# A helical minibinder on a GIY-YIG nuclease

The binder covered a mostly helical surface on a GIY-YIG nuclease family protein from Hyphobacterium sp. CCMP332, where tryptophans and leucines formed a hydrophobic patch flanked by arginines. All structures and binding outcomes here were computed rather than measured, and may be mistaken.

Target sequence: MSKRYPCIAVYMMASRKNGPIYIGVTNDLVRRVHEHQEQLRTGFTSKYNCKSLVWYEIHDLMSAAIQRERRLKHWLRYWKIELIERRNPDWRDLSETLWHN

Starting binder, 84 residues: DEEEEEEEDEKLKDKMMDRLQPMHRKLMKLLKTADGSERRRIKELKEEILDFAFALMDSPNAREYIDEIKALAKKFKAVAKAAQ

Co-folded model of the target and the binder:
């Protein structure tokens, strides 16, 4: 397959349904999610042990992604949960689908 | 230009979202003590605000939602006053 291009994305990680939510932004979603999962074993950097990718949104521009992340971090927890559950009601780990390419 | 216009629309969207969240939070608080038809009205408006927020978030043009958010704010004031 041809060379894969990194994806700019805003994303949410969680350890379980209705658990603590981590929100981040990245210029390479696949790499960043892998780093989160690898760092879980080695340090205190994963404050809530959030290993499952439960939601993400692809963006064309990093500036748009950063503004979106800032907005989402400001949201009520209830709104973040609704955002996740509209696309992923069971909070499944979506990272497995990222590796199809 | 087109890029600057998109940034102004995103700022308007942020202001509108900031206006909706306090209304939703207040309605959630009022539900703790409401019953009967008052509880139903609060629940319906709470869900209407959430649906509006998601539609606005996905919209390419926040300006088209200005009249609707004004109507929601008017409904909110009436529902909150009646619950007090």

On the binder's first helix, Glu10 and Asp14 formed salt bridges with target Arg71, while Met17, Leu20, Gln21, His24 and Arg25 lay across the target's Trp75, Leu76, Tyr78 and Trp79. On its second helix, Leu50, Ala53, Phe54 and Met57 covered the tryptophans and their surroundings, and Asp51 paired with target Arg86. Each mutant was a binder variant made from the running best and compared with it.

## Charged edges and neighboring packing

Think of D51W as a predicted downgrade to binding. Binder Asp51, on the second helix, had formed a salt bridge with target Arg86. Tryptophan removed the negative charge and added bulk, either of which could have been costly. The mutant could not be placed reliably on the target, so its contacts remained unknown.

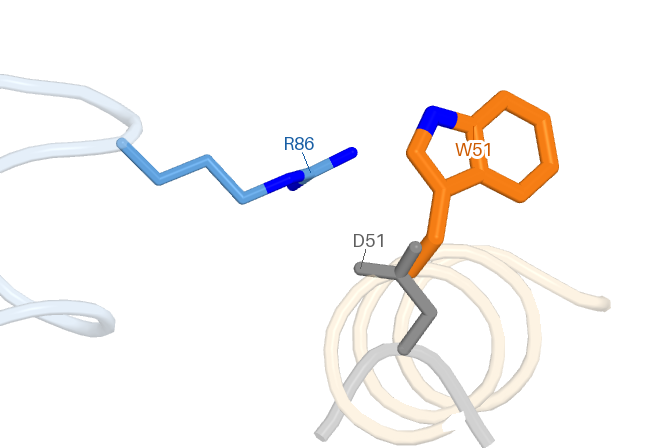
D51W beside target Arg86, with the old side chain in gray, the new one in orange and the target residue in blue. Each close-up shows one of several predicted models, with close polar atoms joined by dashes; the text goes by what most predictions agree on, which may be fewer bonds.

With K13A in place, predicted binding was about the same as for the running best. Binder Lys13, on the first helix, had only grazed target Arg71, and alanine made no lasting contact. The salt bridge from binder Glu10 to that arginine also disappeared, without an evident net cost. The starting design was retained.

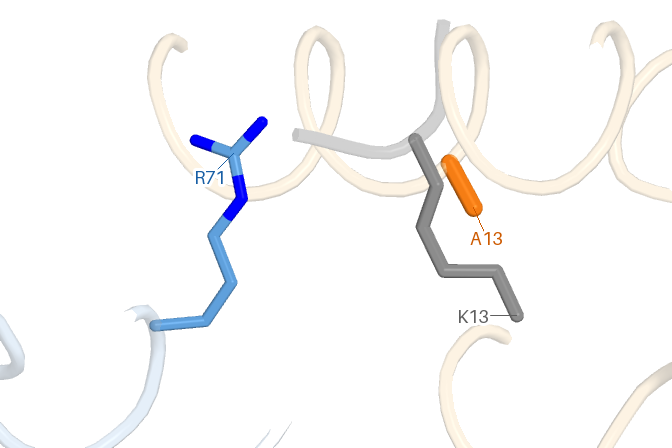
K13A near target Arg71.

D51L+M57R rendered the binder far less potent at binding than the running best, by prediction. On the second helix, Asp51 had paired with target Arg86, and Met57 had rested against target Arg68, Trp75 and Leu83. No dependable binding arrangement emerged. Losing an acid and adding a positive charge beside target arginines could both have hurt, but their effects were not separated.

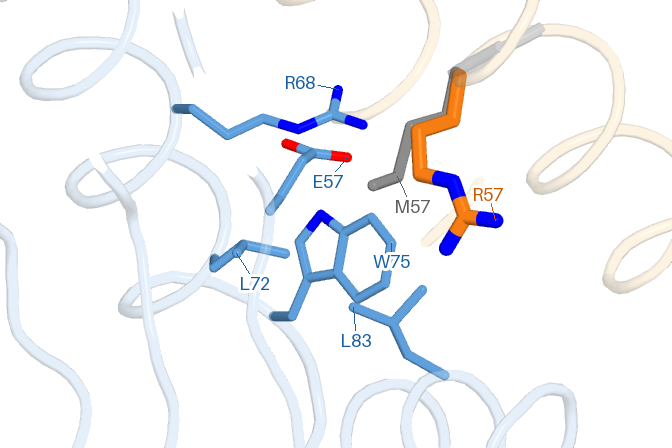
M57R laid onto the earlier design's pose, among target Glu57, Arg68, Leu72, Trp75 and Leu83.

## Around the target's tryptophans

For this binder, L20M+K46L was predicted to help binding. On the first helix, Met20 leaned on target Trp79 as leucine had. On the second, Lys46 had brushed target Tyr78, whereas Leu46 held no contact. Flexible methionine may have fitted the indole ring better, or leucine may have steadied the binder's helix, but neither was tested alone. Both were carried forward.

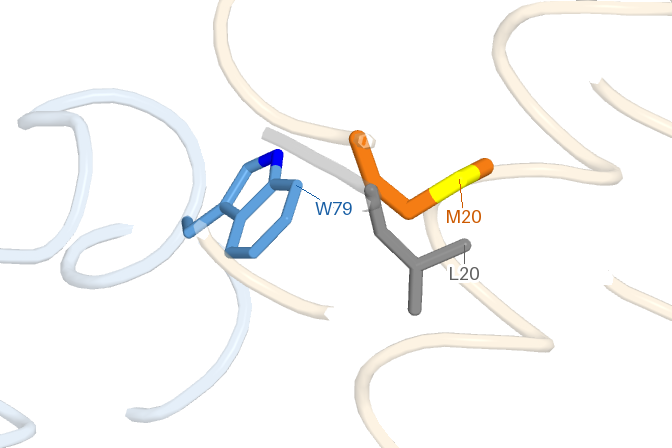
L20M against target Trp79.

Note on F54W+M57D: predicted binding went down sharply. Binder Phe54 had nestled among target Trp75, Glu82, Leu83 and Arg86, with binder Met57 alongside on target Arg68 and Trp75. The mutant's placement was too uncertain to assign contacts. A larger ring might have crowded the site, and aspartate might have been costly to bury. The pair was discarded.

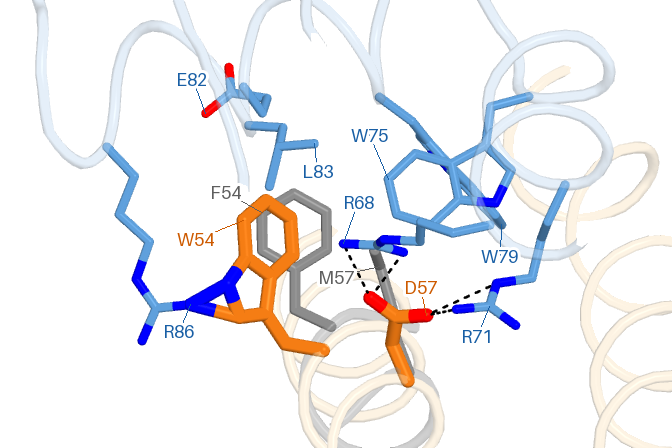
F54W+M57D with target residues including Arg68, Trp75, Glu82, Leu83 and Arg86.

Carrying Q21M, the modelled complex appeared more stable than the running best. Binder Gln21, on the first helix, had touched target Trp75, Leu76 and Trp79 and hydrogen-bonded to the Leu76 backbone. Methionine gave up that bond, kept the packing and also reached target His74. A nonpolar side chain seemed better suited to these ring-rich surroundings, and Q21M joined the running best.

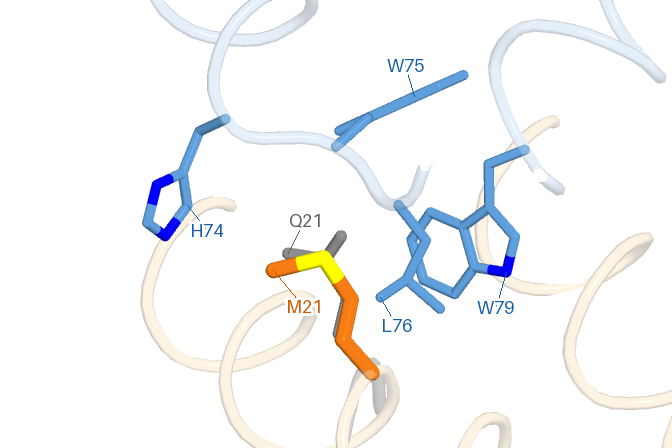
Q21M among target His74, Trp75, Leu76 and Trp79.

## Target Arg71 and the adjoining Trp75 surface

Think of D14E as a downgrade to computed binding. Binder Asp14 had formed a salt bridge with target Arg71, which glutamate scarcely touched despite having the same charge. Binder Met17 also lost its packing against target Arg71 and Trp75. The extra methylene probably put the carboxylate out of position, so aspartate stayed.

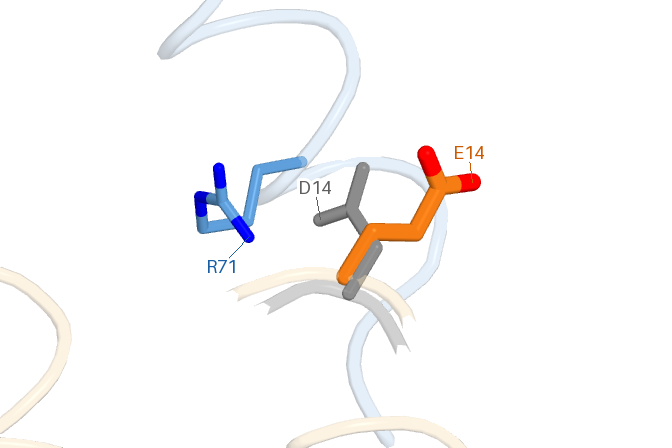
D14E beside target Arg71.

With F54L in place, predicted binding was far weaker than for the running best. Leucine still met target Trp75 and Arg86 but lost the phenylalanine's contacts with target Glu82 and Leu83. Binder Met17 also came away from target Arg71. Hydrophobicity alone seemed insufficient here, and the broad ring was probably needed to span the site.

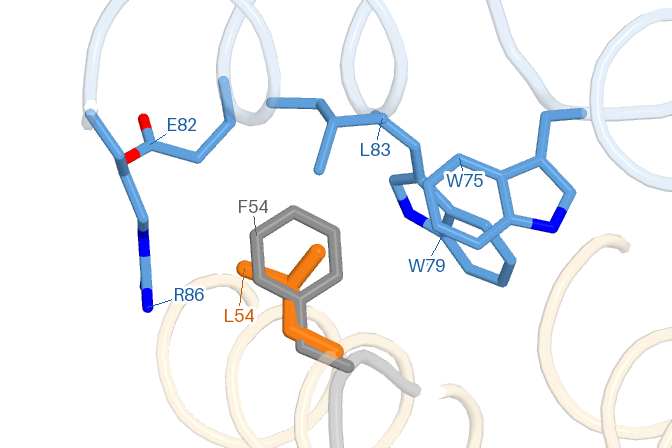
F54L among target Trp75, Trp79, Glu82, Leu83 and Arg86.

E10L was predicted to leave the binder far less potent at binding than the running best. Binder Glu10 had lain against target Gln67 and paired with Arg71, whereas leucine merely skimmed the arginine. Further along the first helix, Met17, Asp18 and Met28 lost their respective contacts with target Arg71, His74 and Tyr78. Binder Asp14 gained packing against target Arg71 and binder Asp58 a salt bridge with target Arg86, apparently too little to compensate.

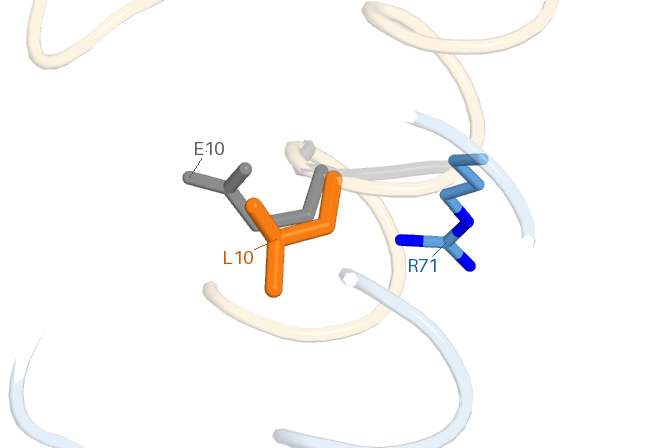
E10L near target Arg71, with the old binder laid onto the new pose.

For this binder, E10R hindered predicted binding. Arginine kept the contact with target Gln67, but reversing the charge removed the salt bridge with target Arg71. Binder Met17 also lost hold of target Arg71 and Trp75. In this background, the acid at position 10 seemed to help seat the first helix.

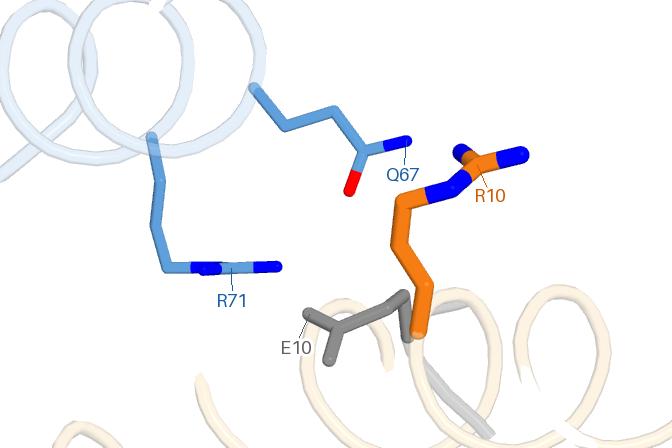
E10R beside target Gln67 and Arg71.

Note on E10N+M57I: computed binding went down. Binder Asn10 touched and hydrogen-bonded to target Gln67 but could not replace the salt bridge with Arg71. Binder Ile57 kept methionine's packing against target Arg68 and Trp75, adding contact with Arg71 and a backbone hydrogen bond with Arg68. Binder Met17 again parted from target Arg71. The pattern resembled the earlier position 10 mutants, although this pair could not establish the cause.

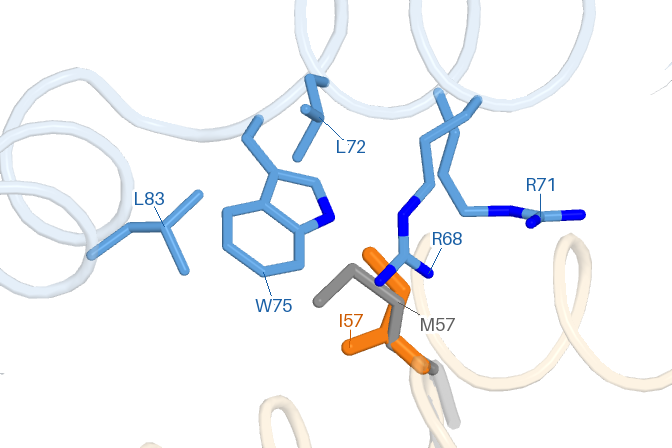
M57I among target Arg68, Arg71, Leu72, Trp75 and Leu83.

Carrying M17D, the predicted complex appeared more stable than the running best. Binder Met17 had rested on target Arg71, Trp75 and Trp79. Aspartate instead formed a salt bridge with Arg71 and a hydrogen bond with Trp75, suggesting that this spot rewarded a partner for their polar groups. Binder Asp14 gained a salt bridge with target Arg70, and binder Arg25 met target Leu76.

These gains seemingly outweighed the costs: binder Glu10 lost its bridge to target Arg71, binder Lys13 brought a like charge near that arginine, and binder Met28 left target Tyr78. M17D was carried forward.

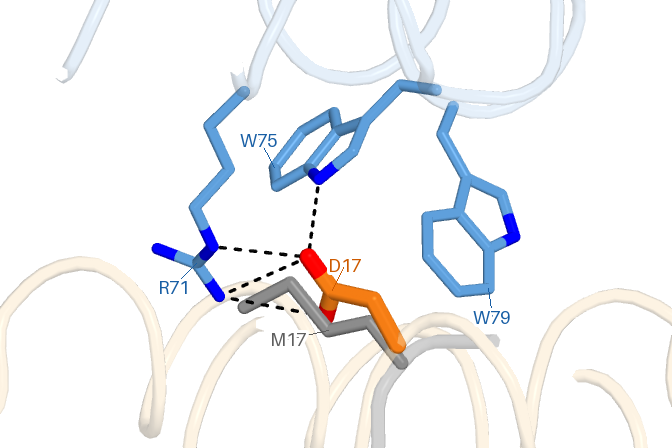
M17D with target Arg71, Trp75 and Trp79.

## The rim of the interface

Think of E47T+I49K as a large predicted downgrade to binding. On the binder's second helix, Glu47 had lightly touched target Arg86, and Ile49 target Trp79. Neither replacement kept a steady contact, and the binder shifted on the target. Such faint contacts hardly explained the size of the loss, though a change in the binder's own helix packing was possible.

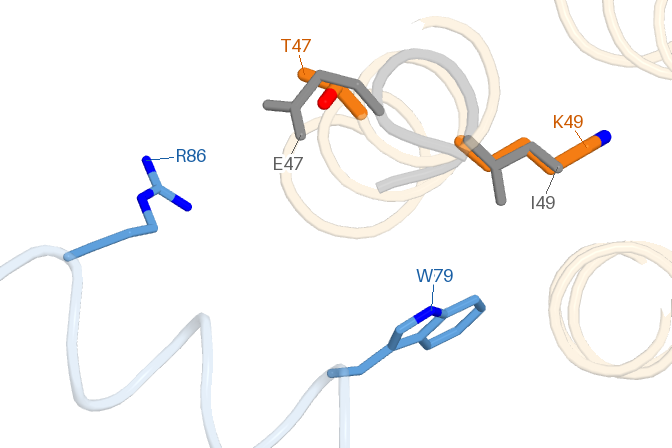
E47T+I49K near target Trp79 and Arg86.

With D18R in place, modelled binding was much weaker than for the running best. Binder Asp18 had hydrogen-bonded to target His74, while arginine found no stable partner and the binder moved. Binder Asp17 picked up target Leu76 and Trp79, and binder Met21 reached Tyr78, but binder Asp14 lost its bridge to target Arg70 and binder Lys13 left Arg71. The bond to His74 may have kept the first helix in register.

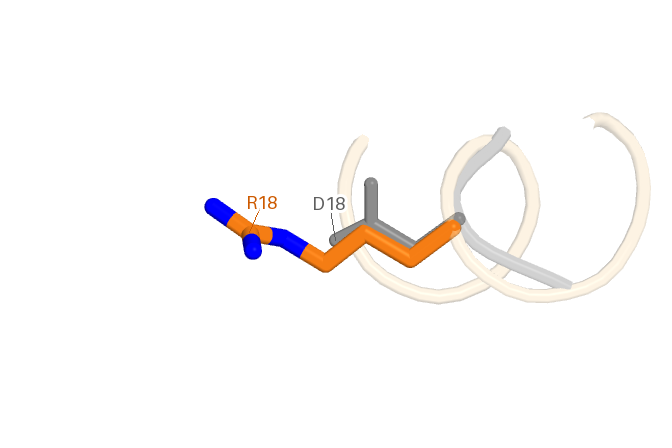
D18R, with the old binder laid onto the new pose.

E10N alone left the binder about as potent in predicted binding as the running best. Binder Glu10 now only brushed target Gln67, Arg70 and Arg71. Asparagine settled against Gln67, and binder Met57 gained a contact with target Trp55. With binder Asp17 engaging target Arg71, the acid at position 10 had probably become less important. The mutation was not kept.

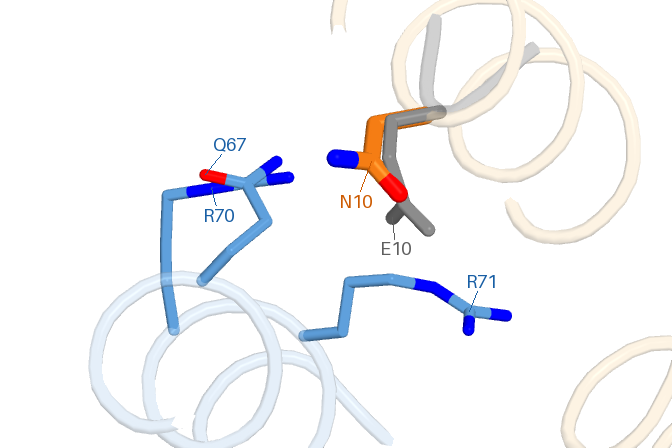
E10N near target Gln67, Arg70 and Arg71.

For this binder, L50I+M57I was computed to be roughly binding-neutral. Binder Ile50 exchanged target Trp79 for Tyr78 and kept Glu82. Binder Ile57 retained target Arg68 and Trp75, trading Leu83 for Arg71 and Leu72. Binder Glu10 regained its bridge to target Arg71, and binder Met28 its contact with Tyr78. One hydrophobic arrangement seemed as good as the other, and the running best stood.

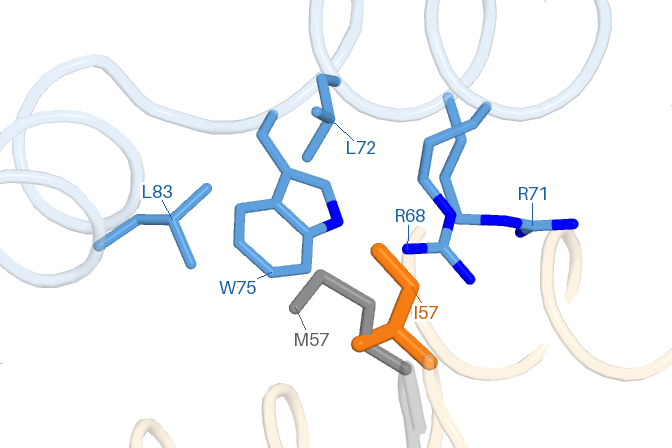
M57I with target Arg68, Arg71, Leu72, Trp75 and Leu83.

Note on D14A: predicted binding went down. Binder Asp14 had paired with target Arg70, whereas alanine had no lasting partner. Binder Asp18 also lost its hydrogen bond to target His74, and relief of a like-charge approach between binder Asp58 and target Glu57 did not make up the difference. Together with D14E, this suggested that both charge and length mattered at position 14.

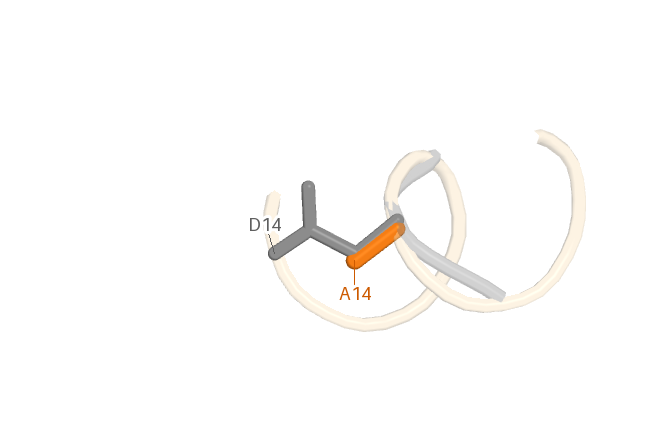
D14A, with the old binder laid onto the new pose.

## From target His74 to Glu82

Carrying D18S, the modelled complex appeared far less stable than the running best. Serine did not preserve the hydrogen bond from binder Asp18 to target His74. Binder Glu10 gained a salt bridge with target Arg71 and binder Met57 reached target Leu72, without offsetting the loss. Since both small serine and long arginine fared badly, the carboxylate itself was probably what counted.

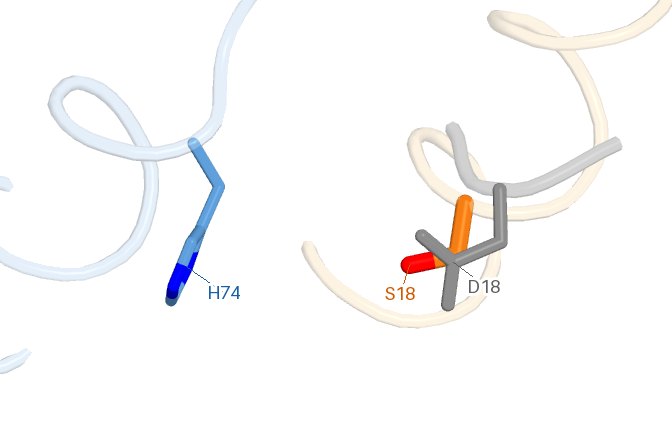
D18S beside target His74.

Think of H24S+L50V as a predicted upgrade to binding. On the binder's first helix, His24 had lain against target Leu76, Tyr78 and Trp79, while serine made a hydrogen bond with Trp79. On the second, Val50 kept leucine's contact with target Glu82 and exchanged Trp79 for Tyr78. Binder Glu10 paired with target Arg71 again, binder Asp17 reached target Trp79, binder Met28 returned to target Tyr78, and the charge of binder Lys13 no longer crowded Arg71.

The smaller side chains may have let both helices settle around the target's rings, though neither mutation was tested alone. Both were kept.

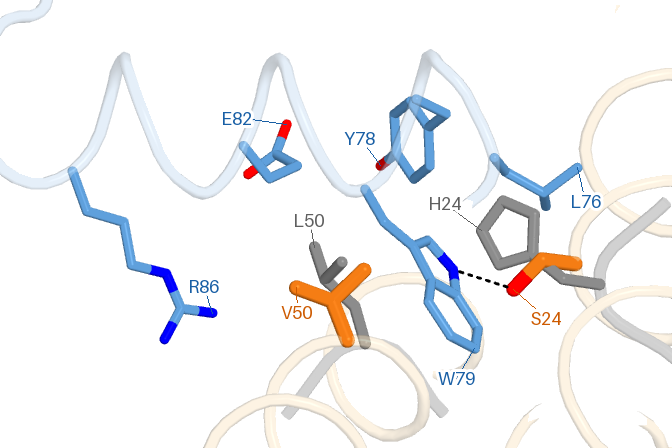
H24S+L50V among target Leu76, Tyr78, Trp79, Glu82 and Arg86.

## The whole interface

The overall best design carried M17D+L20M+Q21M+H24S+K46L+L50V. It was predicted to bind far better than the starting design, with a confidently modelled interface.

Final binder: DEEEEEEEDEKLKDKMDDRMMPMSRKLMKLLKTADGSERRRIKELLEEIVDFAFALMDSPNAREYIDEIKALAKKFKAVAKAAQ

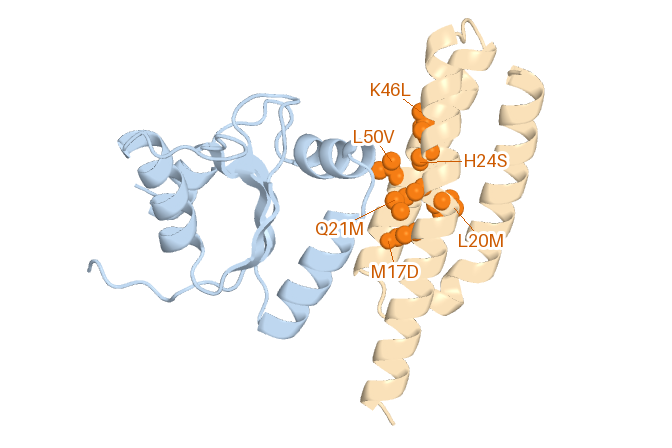
The whole final complex, with the target in pale blue, the binder in pale orange and side chains that differ from the start as orange spheres.

The predictions favored short acids along the binder's first helix: Asp14 for target Arg70 and Arg71, Asp17 for target Arg71 and Trp75, and Asp18 for target His74. Binder Glu10 mattered before Asp17 arrived, after which asparagine was tolerated there. On the second helix, they favored keeping Asp51 opposite target Arg86.

Over the target's tryptophans, the predictions favored flexible, nonpolar methionine at binder position 21 and a phenyl ring at 54, with methionine or isoleucine apparently acceptable at 57. Binder Met20 with Leu46, and the small Ser24 with Val50, were supported only as pairs. The changes to avoid were lengthening or removing the acid at 14, replacing those at 18 or 51, and shrinking Phe54 to leucine. Putting a charge at 49 or 57 was also disfavored, although each was tried only alongside another mutation.